# Antibody substitutions against a bacterial aspartyl-tRNA synthetase

The target is a sequence from bacterial aspartyl-tRNA synthetase, possibly a single domain. Its binding site combines helices with nearby strand and loop residues.

Target sequence: MQIILNQTERDILFRQDPTTRHDGGYQSFLIHLQKNTNRATGDLTLTMQDLEKIPRYAFDYGNGGWEGRLKNIFQRHLGLRLGRE

Starting antibody Fv: VH: DVQLQESGPSLVKPSQTLSLTCSVTGDSKRSYIWSWIRKFPGNRLEYMGYVLRSGVTDYNPSLKSRISITRDTSKNQYYLDLNSVTTEDTATYYCANGSFAYWGQGTLVTVSA VL: DIVLTQSPATLSVTPGNSVSLSCRASQSVSTNLHWYQQKSHESPRLLIKAASTLQSGIPSRFSGSGSGTDFTLSINSVETEDFGMYFCQQSQSFPLTFGGGTKLEIK

All structures and binding effects here come from computation rather than measurement. Antibody residues are marked HC (heavy chain) or LC (light chain) and numbered sequentially along each chain; unmarked residues are the target's. The starting antibody contacts Met1, helical residues from Met48 to Pro55, and the Gly83 to Glu85 loop. Each trial is compared with the working design, the best so far.

## HC Tyr32His/HC Tyr50Phe

HC Tyr32 hydrogen-bonds to the Leu51 and Glu52 backbone and lies against Glu52, Pro55 and Arg84; HC Tyr50 touches Met48 and Leu51. As a result of these substitutions, much predicted affinity is gained, and both are kept.

HC His32 retains the Leu51 bond and adds Gly83, while HC Phe50 adds Met1. HC Arg53 gains a backbone hydrogen bond to Gly83. The smaller histidine ring may let the loop settle closer, though this trial cannot divide the credit.

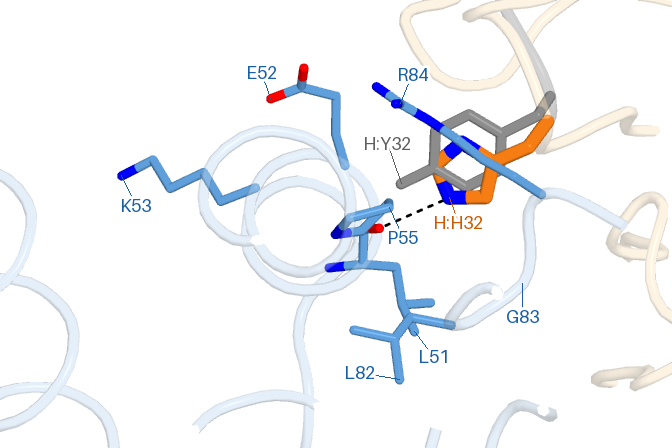
HC Tyr32His (old side chain gray, new orange) with target Leu51, Glu52, Pro55, Gly83 and Arg84 in blue. Dashes in these pictures mark polar contacts in a single prediction; the text follows the consensus of the predictions, so the two can differ.

## HC Leu52Tyr/HC Asp58Glu

HC Leu52 rests on Gly83, and HC Asp58 on Met1. The variant's affinity is estimated to be far lower than the working design's. No reliable bound structure emerges, so crowding by the larger side chains is only a guess.

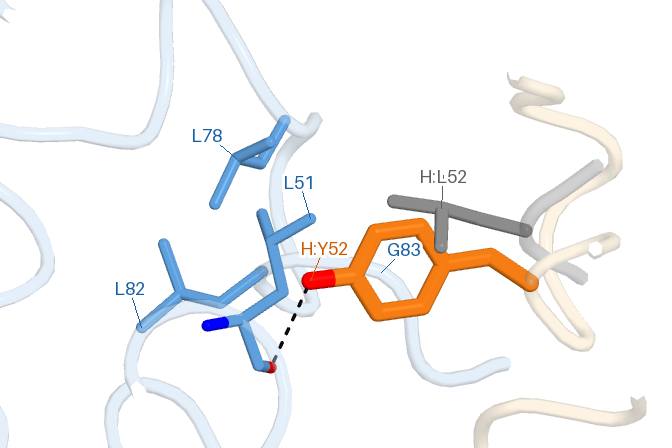
HC Leu52Tyr with target Leu51, Leu78, Leu82 and Gly83.

## HC His32Tyr

HC His32 bonds to the Leu51 backbone and touches Glu52, Pro55, Gly83 and Arg84. From what the model says, restoring tyrosine likely diminishes binding.

Tyrosine regains the Glu52 backbone bond but loses Gly83, and HC Arg30 leaves Arg84. This isolates a benefit of histidine and suggests that fit against the loop outweighs an extra hydrogen bond.

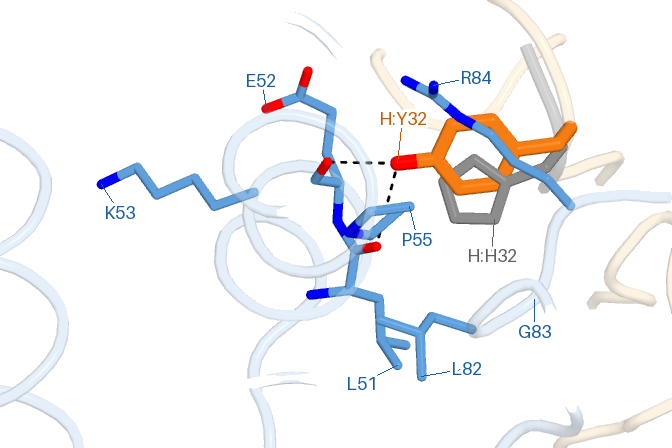
HC His32Tyr with target Leu51, Glu52, Pro55, Gly83 and Arg84.

## HC Leu52Ser/HC Asp58Leu

HC Leu52 contacts Gly83, while HC Asp58 contacts Met1. The pair is worth a look because it is predicted to impair binding severely. The complex cannot be modelled with confidence; losing either nonpolar bulk or a negative charge could be responsible.

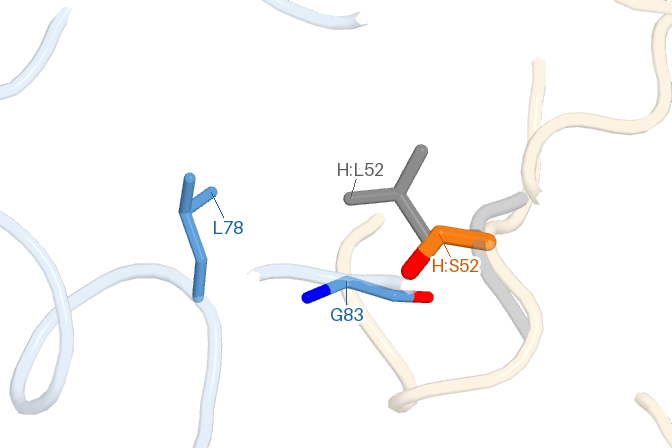
HC Leu52Ser, overlaid on the earlier design's pose, with target Leu78 and Gly83.

## HC Ser54Leu/LC Asn32Leu

HC Ser54 hydrogen-bonds to the Leu78 and Gly83 backbone, and LC Asn32 to Gln49. With these substitutions, much predicted affinity is lost.

HC Leu54 makes no lasting contact, while LC Leu32 lies against Thr47 and Gln49 without a hydrogen bond. Nonpolar contact probably cannot replace the lost polar interactions.

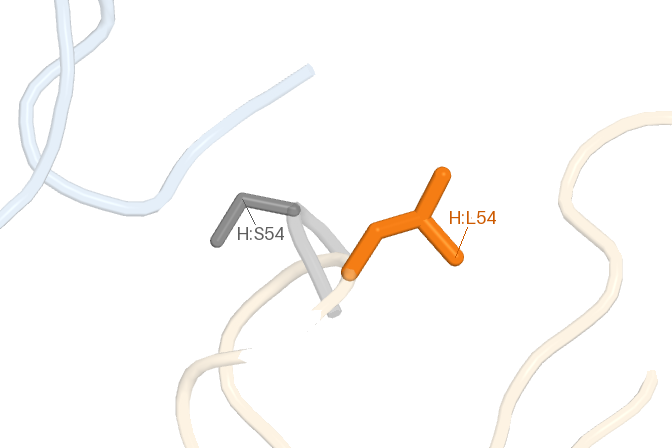
HC Ser54Leu, with the old binder overlaid on the new pose and no target residue near enough to draw.

## HC Ser35Leu/LC Ser93Gln

HC Ser35 only grazes Met48, and LC Ser93 has no stable target contact. This variant's affinity is estimated to be higher than the working design's, so both substitutions carry forward.

HC Leu35 sits against Met48, which HC Phe50 releases, and LC Phe94 gains Leu51. LC Gln93 remains unengaged. Better hydrophobic packing around the methionine is a plausible cause, although neither substitution is tested alone.

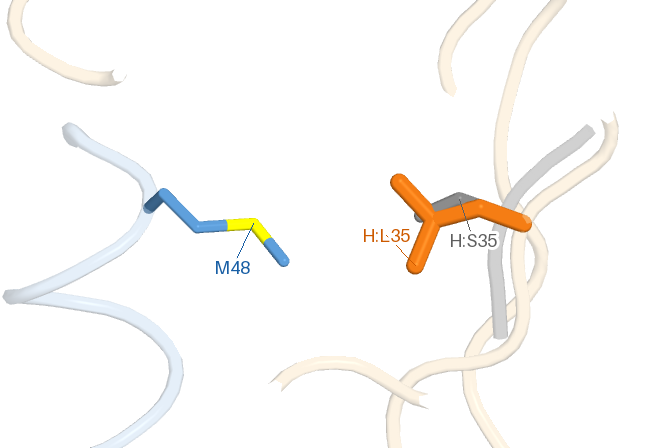
HC Ser35Leu with target Met48.

## HC His32Asn/HC Gly98Asn

HC His32 bridges the Leu51 helix and the Gly83 loop; HC Gly98 brushes Met48. According to the model, the pair likely weakens binding.

HC Asn32 keeps the Leu51 bond and Arg84 contact but loses Glu52, Pro55 and Gly83. HC Asn98 scarcely reaches Met48 and Glu52. An amide seems to reproduce the ring's hydrogen bond without its packing.

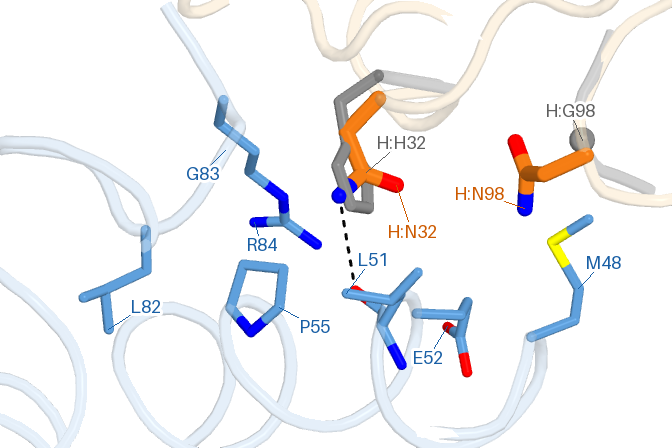
HC His32Asn/HC Gly98Asn with target Met48, Leu51, Glu52, Pro55, Gly83 and Arg84.

## HC His32Gly/LC Phe94Leu

HC His32 spans helix and loop, while LC Phe94 covers Met1, Thr47, Met48 and Leu51. The pair merits attention because it greatly impairs modelled binding.

HC Gly32 merely skims Gly83, and LC Leu94 retains only Met1. HC Phe50 and LC Leu96 pick up Met48, apparently too little to compensate for two missing rings.

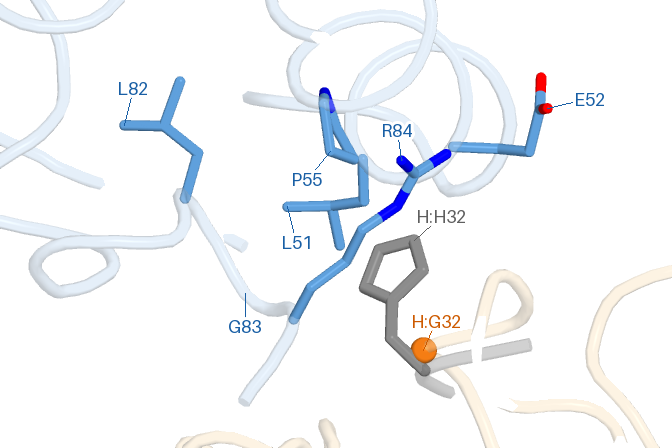
HC His32Gly with target Leu51, Glu52, Pro55, Gly83 and Arg84.

## HC Arg30Asp/HC Ser54His

HC Arg30 forms a salt bridge with Asp60, and HC Ser54 bonds to the Leu78 and Gly83 backbone. As a result of the substitutions, computed affinity falls sharply.

HC Asp30 pairs with Arg84 but sits near the like-charged Asp60. HC His54 keeps both bonds and presses on Leu78, which HC Val56 loses. Charge repulsion, added bulk or both may be responsible.

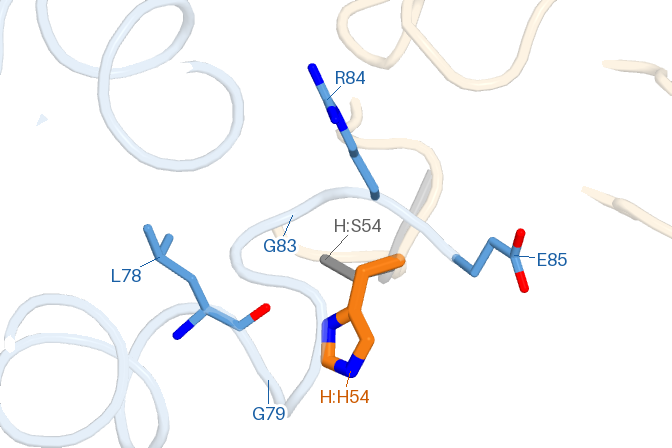
HC Ser54His with target Leu78, Gly79, Gly83, Arg84 and Glu85.

## HC Ile33Val/LC Asn32Gln

HC Ile33 lies against Met48 and Leu51; LC Asn32 hydrogen-bonds to Gln49. The variant's estimated affinity is far below the working design's.

LC Gln32 preserves the bond, but HC Val33 loses Leu51 and HC Val56 loses Leu78. Thinner hydrophobic packing may explain the drop, though the longer amide could contribute.

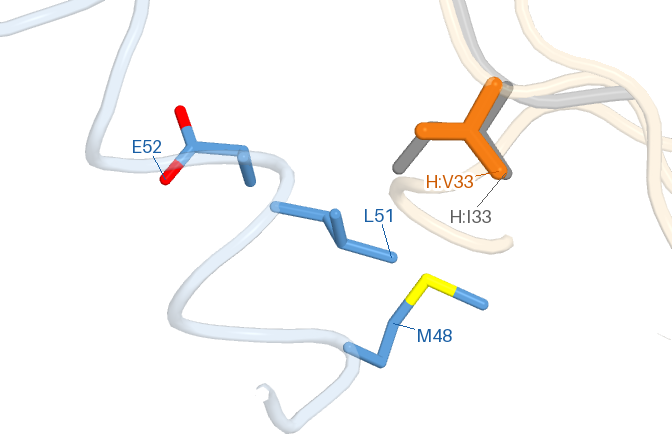
HC Ile33Val with target Met48, Leu51 and Glu52.

## HC Ser54Leu/HC Gly98Tyr

HC Ser54 bonds to Leu78 and Gly83 and touches Glu85; HC Gly98 hardly meets Met48. The model says this pair likely diminishes binding greatly.

No dependable pose is available to interpret. Both variants with HC Leu54 fare badly, which casts suspicion on it without isolating it.

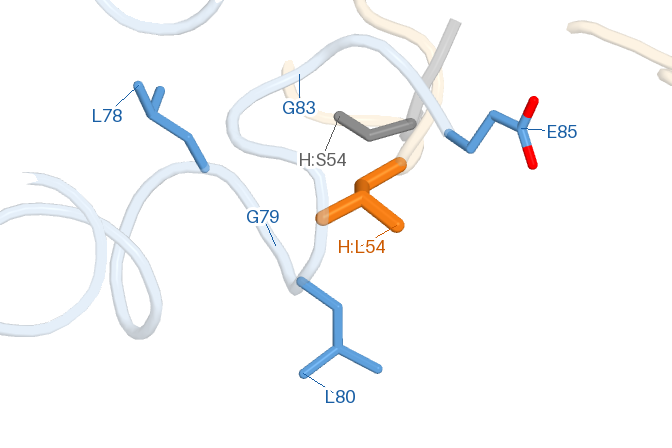
HC Ser54Leu, overlaid on the earlier design's pose, with target Leu78, Gly79, Gly83 and Glu85.

## HC Leu52Val/LC Ser91Asp

HC Leu52 touches Gly83, and LC Ser91 hydrogen-bonds to Gln49 through both backbone and side chain. The pair is of interest because it is expected to impair binding heavily.

HC Val52 still touches Gly83. LC Asp91 keeps the side-chain bond, loses the backbone one and meets Met48. Placing a charge against that nonpolar residue may be costly.

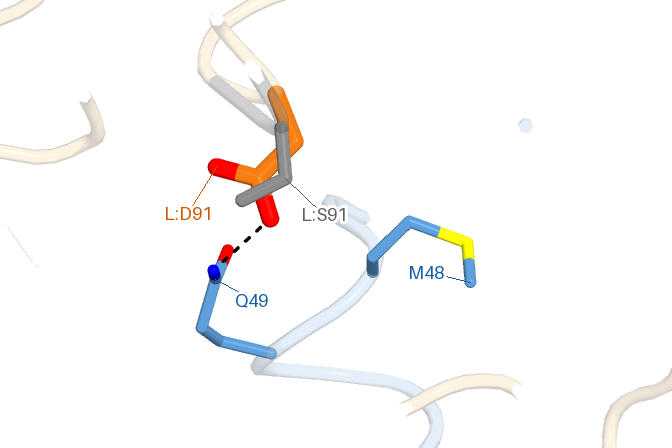
LC Ser91Asp with target Met48 and Gln49.

## HC Phe50Leu/HC Ser54His

HC Phe50 rests on Leu51, while HC Ser54 bonds to Leu78 and Gly83. With these substitutions, predicted affinity is lost.

HC Leu50 gives up Leu51 and only grazes Met1 and Met48. HC His54 touches Leu78 and Gly79, this time without either hydrogen bond. Either loss could account for the decline.

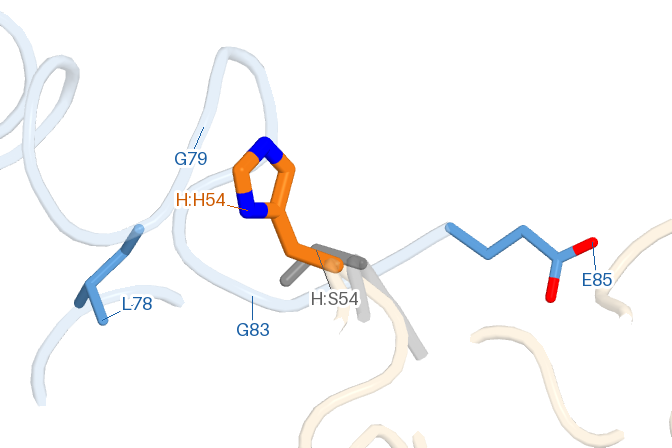
HC Ser54His with target Leu78, Gly79, Gly83 and Glu85.

## HC Thr57Ser

HC Thr57 makes no persistent target contact. The variant's affinity is estimated to be higher than the working design's, and the substitution is kept.

HC Ser57 is also unengaged. HC Asp58 gains Met1, while HC Arg30 loses its Asp60 salt bridge and HC Arg53 leaves Arg84. These contacts do not explain the gain, which may be indirect.

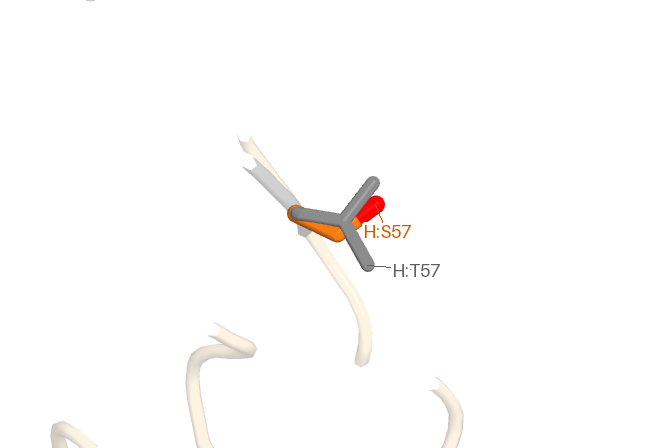
HC Thr57Ser, with no target residue near enough to draw.

## LC Phe94Leu

LC Phe94 lies across Thr47, Met48 and Leu51. From what the model says, leucine here likely weakens binding by a wide margin.

LC Leu94 touches Met1 and Met48 but misses Thr47 and Leu51; HC Phe50 and LC Leu96 again pick up Met48. The broad aromatic ring appears to cover this patch in a way leucine cannot.

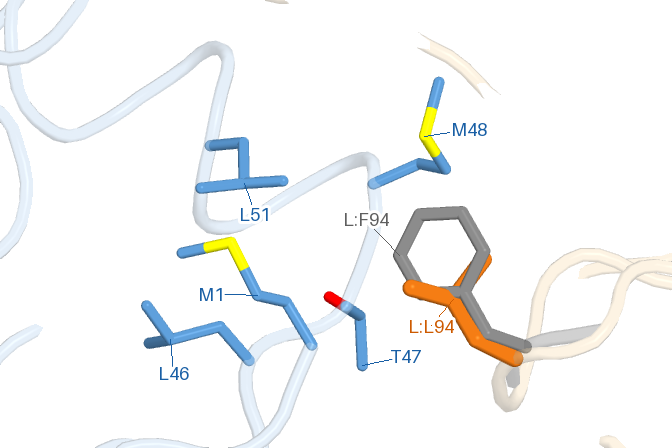
LC Phe94Leu with target Met1, Thr47, Met48 and Leu51.

## HC Val56Ile/LC Gln92Val

HC Val56 contacts Met1 and Leu78, and LC Gln92 brushes Thr47. The pair is worth noting because it impairs predicted binding. Both new residues keep the same contacts, leaving the result unexplained.

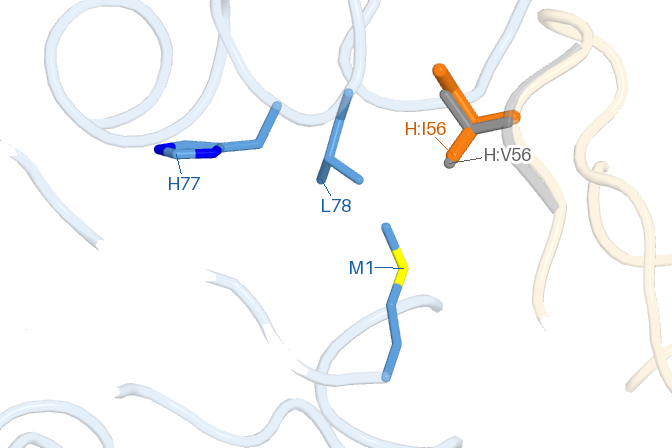
HC Val56Ile with target Met1, His77 and Leu78.

## HC Leu52Lys/LC Ser91Val

HC Leu52 sits on Gly83, and LC Ser91 hydrogen-bonds to Gln49. As a result of these substitutions, much computed affinity is lost. The bound arrangement is uncertain, but a charge near the target's leucines or the missing serine hydroxyl could contribute.

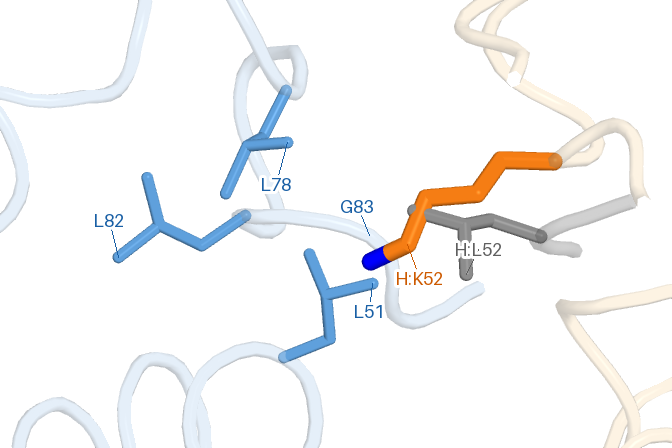
HC Leu52Lys with target Leu51, Leu78, Leu82 and Gly83.

## Resulting design and target preferences

The best design carries HC Tyr32His/HC Ser35Leu/HC Tyr50Phe/HC Thr57Ser/LC Ser93Gln and is predicted to bind far better than the start, with a confidently modelled interface.

Final sequence: VH: DVQLQESGPSLVKPSQTLSLTCSVTGDSKRSHIWLWIRKFPGNRLEYMGFVLRSGVSDYNPSLKSRISITRDTSKNQYYLDLNSVTTEDTATYYCANGSFAYWGQGTLVTVSA VL: DIVLTQSPATLSVTPGNSVSLSCRASQSVSTNLHWYQQKSHESPRLLIKAASTLQSGIPSRFSGSGSGTDFTLSINSVETEDFGMYFCQQSQQFPLTFGGGTKLEIK

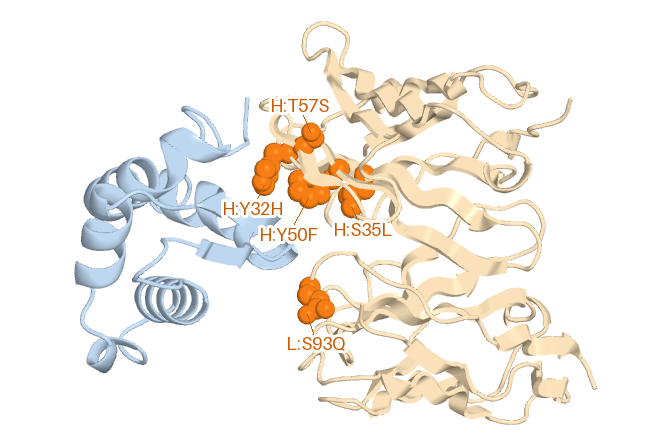
The final complex, with the target pale blue, the binder pale orange and side chains that differ from the start as orange spheres.

The predictions favor hydrophobic cover over Met48 and Leu51, supplied by aliphatic HC Ile33 and HC Leu35 and aromatic HC Phe50 and LC Phe94. They also favor a compact polar ring, HC His32, between helix and loop. Single substitutions support HC His32, LC Phe94 and the noncontacting HC Ser57; the other preferences rest on paired changes.

Small polar residues appear to suit the hydrogen-bonding positions, with HC Ser54 at the Leu78 and Gly83 backbone and LC Ser91 at Gln49. HC Leu52 and the HC Arg53 backbone hold Gly83, while HC Val56 and HC Asp58 meet Met1.

The predictions argue against trimming the rings or hydrophobic side chains, enlarging HC Ser54, replacing HC Leu52, and placing negative charge beside Met48 or Asp60.